# Minibinder variants against a Micromonospora acyl carrier protein

The target, an acyl carrier protein from Micromonospora: MRAEVRAFVVEQLADMNYDVEGLDDDTTLGPSGVDLESLALADLSVRVEDRYGLTFADDESEKLALMTVGEFTTMVADRVAEATSDNA

The starting minibinder, 89 residues long: PSREEELRLRLEEYKRELAAERERLGVEEPGVRAHHVLVKVVEWAFTMPVRRRLAYLERVRANLPGRPEAPQKAIRLIEEVIEDAEAAL

Co-folded model of the target and the binder:
């Protein structure tokens, strides 16, 4: 699940015309890494929500902006696992 | 209702329109995704204190020219939320 989520996130960043060459789990989403601006962060979030049927909380935007690719991927994978458990 | 309450009601109307678009056109349609993204940023903005909300939406507005499929209704809502926040400060 985590590897699938990471691949999807990287694919979406490339689709949004971000440079994914040399990207690793320690690359931040913010200015020192991928450098997602506010709209791009929301765009990534929407793509993830639509792909996995998730809903990010309304107050998570600042936390997401501070995450690394690895942290974001892990958070998404954990939430996918939790959603599956809750539905069971 | 207050100006902020009126703007929150307009956001809810746009969310209903978005749901219909998602069903009719699909979530991956570029215009539908652009609509969803703008709804998301306004939702996030409304969770922020007014000073942070203004700064956040000003950054969003600065990046809108790079989004050619952004719906005008959502752009106008963002502008009005900015104006309301400025008036509150």

The site is a largely helical, acidic stretch of the target. E37, S38 and L39 form one end, A42 and V46 lie in the middle with D43, E49 and D50 nearby, and a loop from F56 to D59 leads toward E62. The binder lays helix 2 across the middle and the loop, while helix 3 reaches both ends.

Structures and effects on binding are all inferred by computation here, and none is measured. Each design is made from the best one so far, the incumbent, and compared with it.

## The acidic loop and the periphery

T47A, in binder helix 2, gives a predicted gain and becomes the incumbent. The threonine touches target D58 and D59 and hydrogen-bonds to the D58 backbone; alanine only rests against D58. However, binder K40 and W44 acquire hydrogen bonds to the backbone of target F56 and A57, respectively, suggesting that the helix settles better without the threonine.

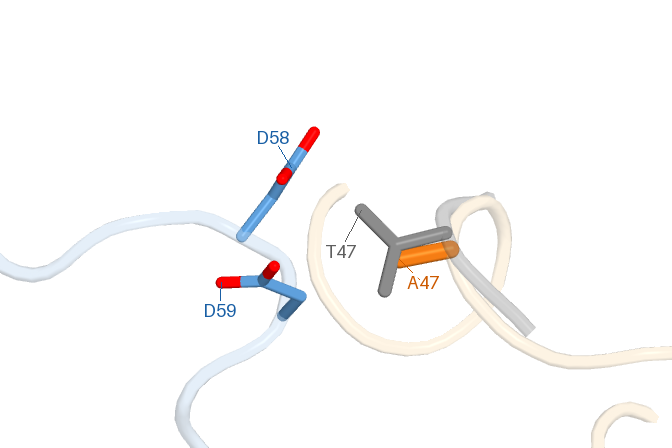
T47A beside target D58 and D59, with the old side chain gray, the new one orange and target residues blue. Each close-up shows one of several predicted models, with close polar atoms joined by dashes; a bond that most other predictions lack is treated as absent in the text.

N63H, in helix 3, leaves predicted binding about the same. Histidine keeps the asparagine's contact with target E37 and also reaches L39, but that is not enough to displace the incumbent.

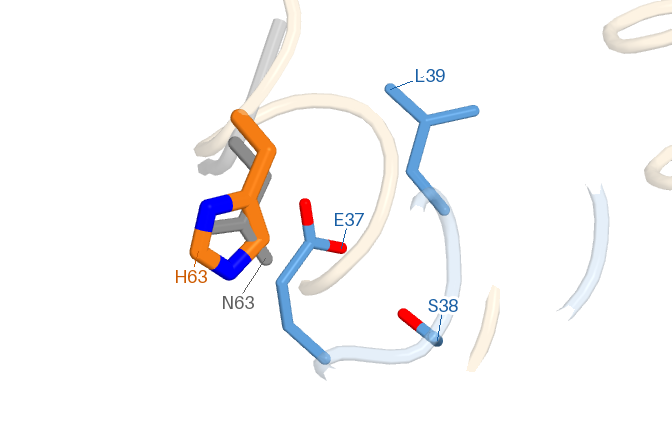
N63H with target E37, S38 and L39.

L9R, in helix 1, makes no appreciable difference to the prediction. Neither side chain has a lasting contact with the target, and leucine stays.

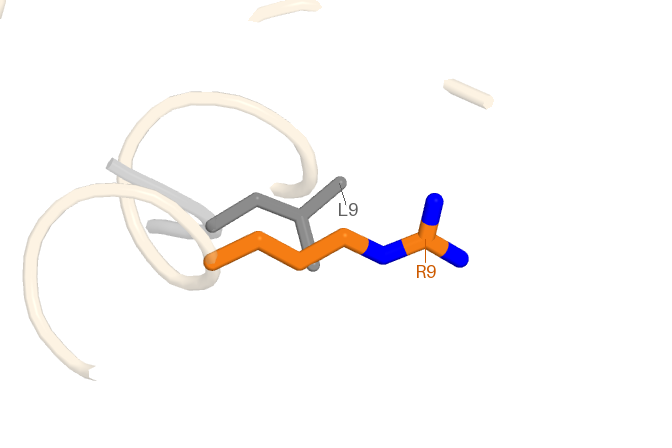
L9R, with no target residue near enough to draw.

Combining A47H with V60Y in helix 3 brings a predicted loss. Histidine touches target D58 and D59, and tyrosine lies against target L39 as valine does. Elsewhere, binder K40 loses its backbone hydrogen bond, and binder L64 and R67 stop packing against target L39 and D43, respectively. The added bulk may shift the binder, though neither substitution can be singled out.

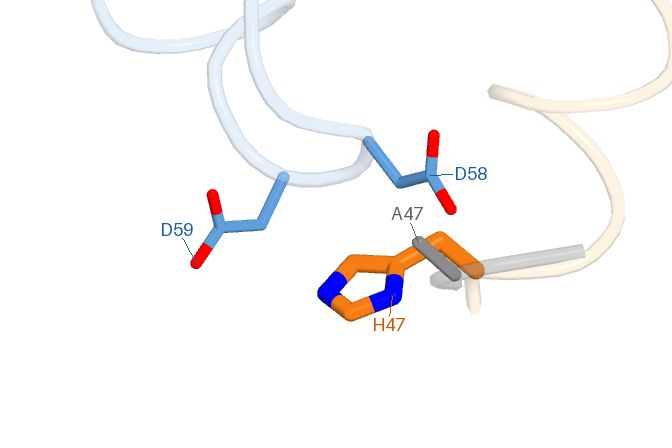
A47H with target D58 and D59.

## The central helix and the S38 end

K40A with V60F produces a large predicted loss. The model cannot place this binder reliably, so there are no new contacts to read. In the incumbent, the lysine lies against target V46, forms a salt bridge with E49 and hydrogen-bonds to the F56 backbone. Alanine cannot make those polar interactions, but phenylalanine beside target L39 could also contribute to the loss.

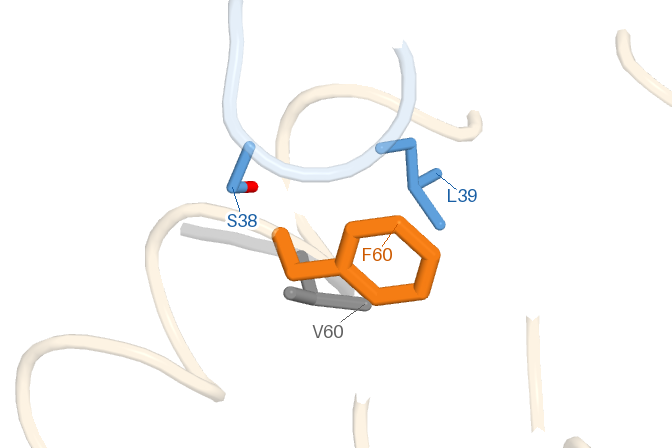
V60F laid onto the earlier design's pose, with target S38 and L39.

R59D and N63H, both in helix 3, yield a predicted gain and are carried forward together. Where the arginine only grazes target S38, aspartate sits against it and hydrogen-bonds to both its side chain and its backbone. Histidine again spans target E37 and L39. Binder V37 picks up target L39 as binder V60 and L64 ease away from it, and binder W44 loses its packing against target L41.

Since N63H alone is neutral, the gain probably comes from R59D, perhaps with the histidine's help. Target S38 begins a helix, where exposed backbone amides welcome a carboxylate, so an acid can suit even this acidic surface.

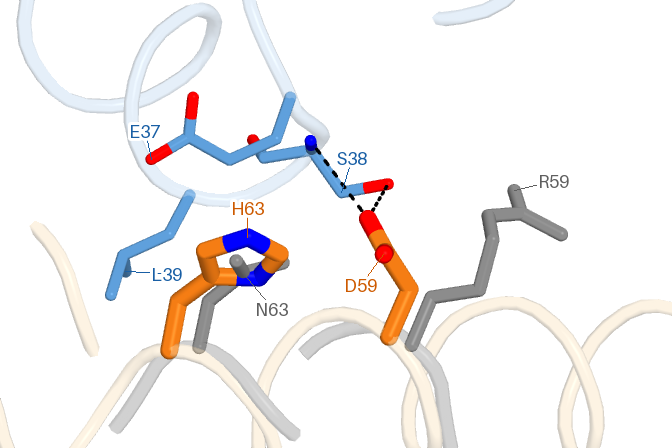
R59D and N63H with target E37, S38 and L39.

## The D50 flank

With R22Q in helix 1 and L64I in helix 3, predicted binding holds level and the incumbent stays. Glutamine gives up the arginine's salt bridge to target D50, while isoleucine, like leucine, only brushes target L39.

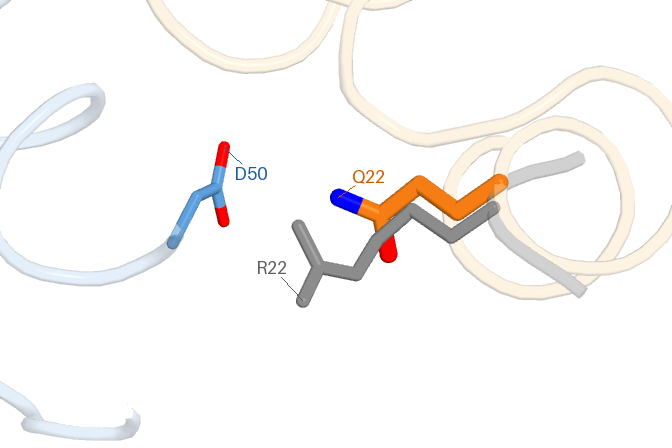
R22Q with target D50.

R22H is also neutral in the prediction and is not kept. The bridge to target D50 again disappears, amid some reshuffled packing elsewhere. It appears dispensable, perhaps because binder R33 also pairs with D50 in the incumbent.

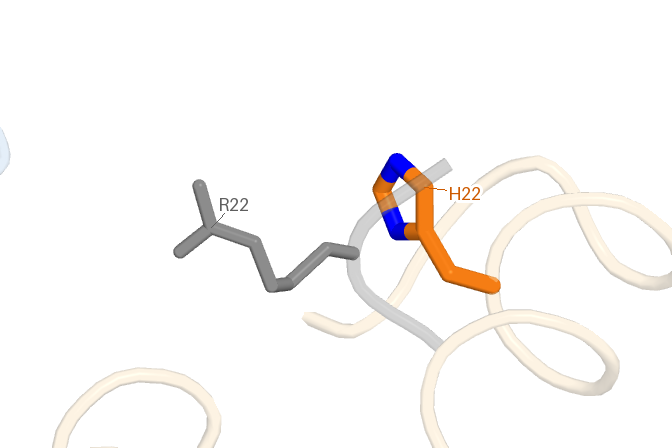
R22H, with the old binder laid onto the new pose and no target residue close enough to draw.

## Along binder helix 2

K40V together with W44V gives a predicted loss. The incumbent's tryptophan lies between the target's helix and loop, touching A42, S45, D58, S61 and L64 and hydrogen-bonding to the A57 backbone. Valine there retains only target D58 and S61. Valine at binder position 40 just skims target A42 and V46, without the lysine's salt bridge or hydrogen bond. Either substitution could account for the result.

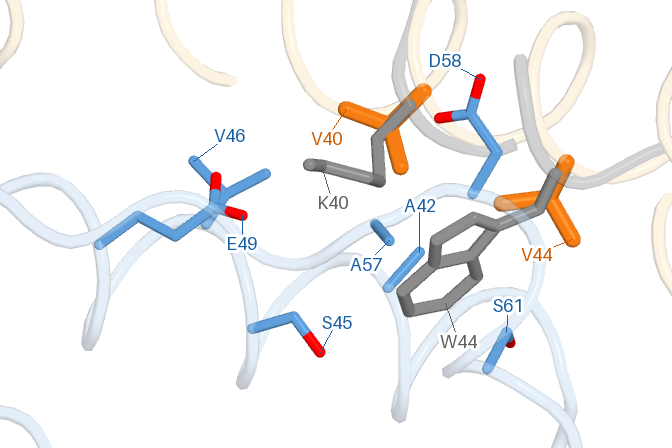
K40V and W44V with target A42, S45, V46, E49, A57, D58 and S61.

W44T on its own also registers a predicted loss. Threonine scarcely reaches target D58 and S61, and the hydrogen bond to A57 is gone. Binder K40 adds a contact with target S45, but binder V37 and D59 lose packing against target L39 and S38. This design isolates the tryptophan, whose broad ring seems to fill a space that a short side chain cannot.

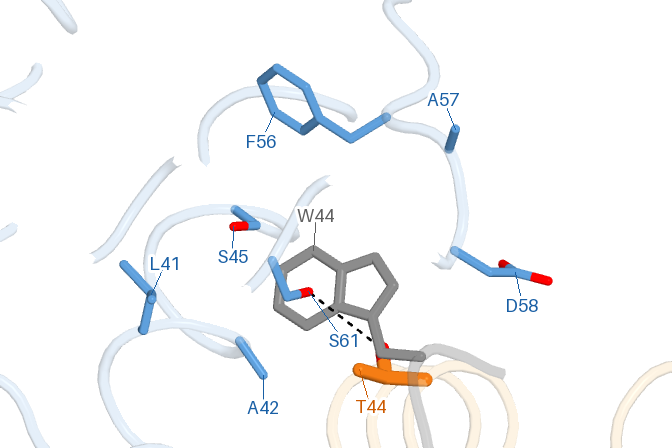
W44T with target L41, A42, S45, F56, A57, D58 and S61.

For R33H the prediction is essentially unchanged, so arginine stays. It lies against target V46 and R47 and pairs with D50, at the price of sitting near R47's positive charge. Histidine keeps V46 and hydrogen-bonds to target D43 instead, plausibly an even trade.

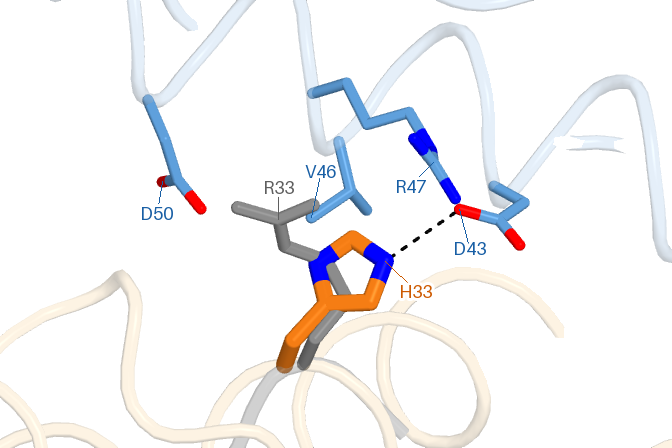
R33H with target D43, V46, R47 and D50.

Pairing W44Q with R52N in helix 3 leads to a predicted loss. Of the tryptophan's partners, glutamine keeps only target D58, and asparagine abandons the arginine's packing and salt bridge with target E62. The result agrees with W44T, but leaves the separate worth of the bridge unknown.

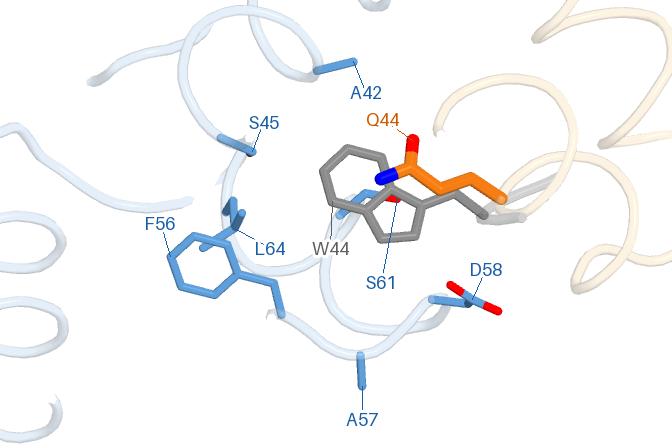
W44Q with target A42, S45, F56, A57, D58, S61 and L64.

## The binder's outer surface and the D58 edge

P1M at the binder's amino terminus and E23A in helix 1 have no evident effect on predicted binding. Neither position engages the target steadily before or after, and neither substitution is kept.

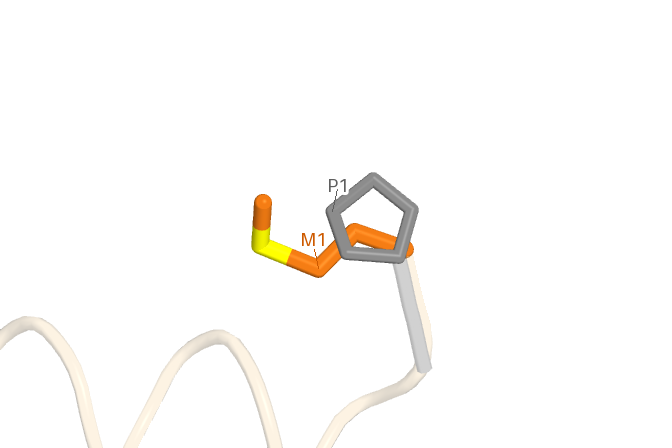
P1M, with no target residue close enough to draw.

A47Y comes out about even with the incumbent in the prediction, and alanine remains. Tyrosine keeps target D58 and adds target D59. A large ring is thus tolerated, so the earlier gain from T47A may reflect removing threonine's branching or hydrogen bond more than reducing size. It also casts some suspicion on V60Y in the A47H design, without settling the matter.

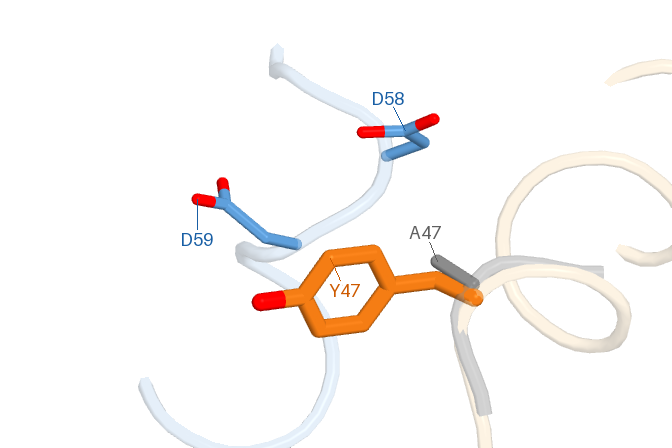
A47Y with target D58 and D59.

## From the middle of the site to E62

R33L with W44I shows a predicted loss. Leucine forfeits the bridge to target D50 and hardly meets D43, V46 or R47, while isoleucine holds only target S61. Binder H36 loses target V46, and binder V37 and H63 lose target L39, although binder V60 regains it. Given W44T and R33H, the missing tryptophan is the likelier cause, but leucine may share in it.

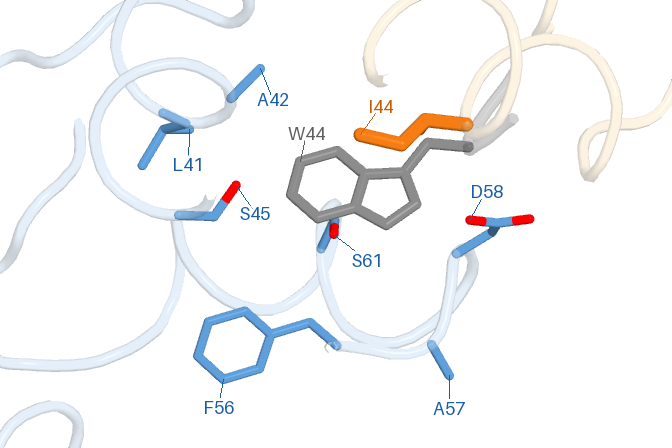
W44I with target L41, A42, S45, F56, A57, D58 and S61.

For K40I with L64A, the predicted loss is large, and no dependable binding arrangement emerges. Binder L64 only grazes target L39 in the incumbent, so the lysine's lost bonds to target E49 and F56 are an appealing explanation. Yet the K40V design removes those too and suffers less, so the shape of isoleucine, or a role for the leucine in the binder's own fold, may also matter.

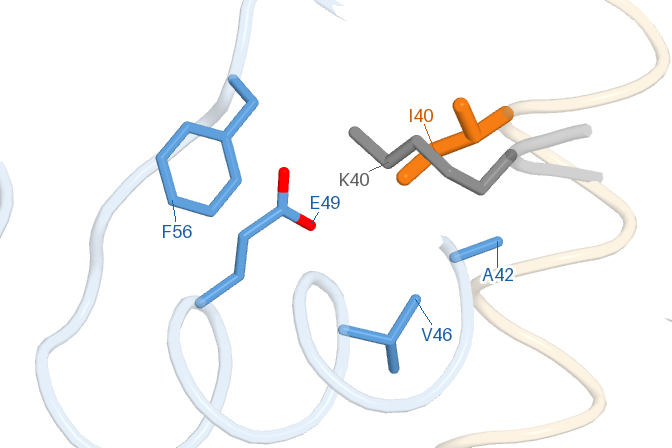
K40I laid onto the earlier design's pose, with target A42, V46, E49 and F56.

M48L, in the loop after helix 2, and A74M, in helix 4, deliver a predicted gain, and both are kept. Methionine at 48 only brushes target S61, whereas leucine settles against target E62. Position 74 has no steady target contact either way. Binder D59 now sits near the like charge of target E37, apparently at a tolerable cost. The leucine's packing is the visible explanation, though an effect of A74M within the binder cannot be excluded.

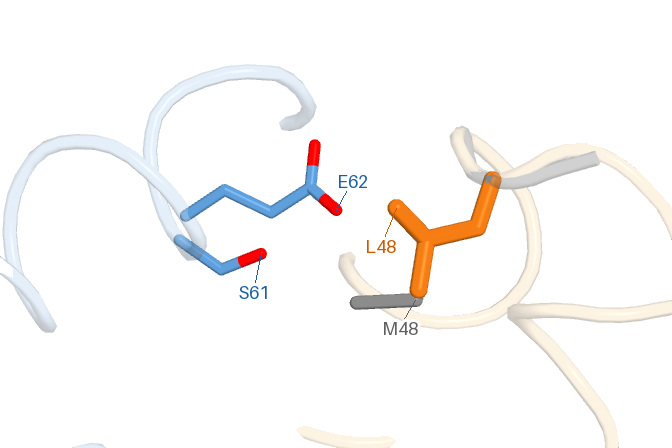
M48L with target S61 and E62.

## The interface as a whole

The best design overall carries T47A, M48L, R59D, N63H and A74M. It shows a large predicted gain over the start, and its interface is modelled with confidence.

Its sequence: PSREEELRLRLEEYKRELAAERERLGVEEPGVRAHHVLVKVVEWAFALPVRRRLAYLEDVRAHLPGRPEAPQKMIRLIEEVIEDAEAAL

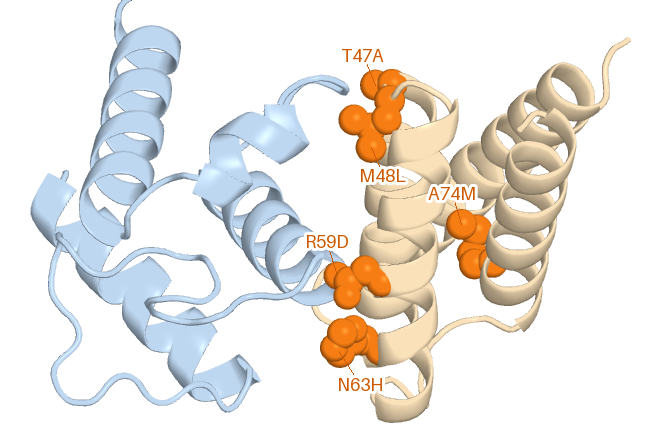
The final complex, with the target pale blue, the binder pale orange and side chains that differ from the start as orange spheres.

The predictions favor a binder anchored by helix 2. Tryptophan at 44 spans the target's helix and loop and bonds to the A57 backbone. Lysine at 40 reaches target E49 and the F56 backbone; every design lacking it fares worse, although each carries a second substitution. Around this core, the favored choices are aspartate at 59 to accept hydrogen bonds from target S38, alanine or tyrosine over threonine at 47, and probably leucine at 48 against target E62.

Binder positions 22, 33 and 63 look more permissive, and neither an extra contact nor a salt bridge at the rim guarantees a predicted gain. The predictions argue against shrinking binder W44 or replacing binder K40 with a nonpolar residue and, more tentatively, against putting an aromatic ring at position 60 beside target L39.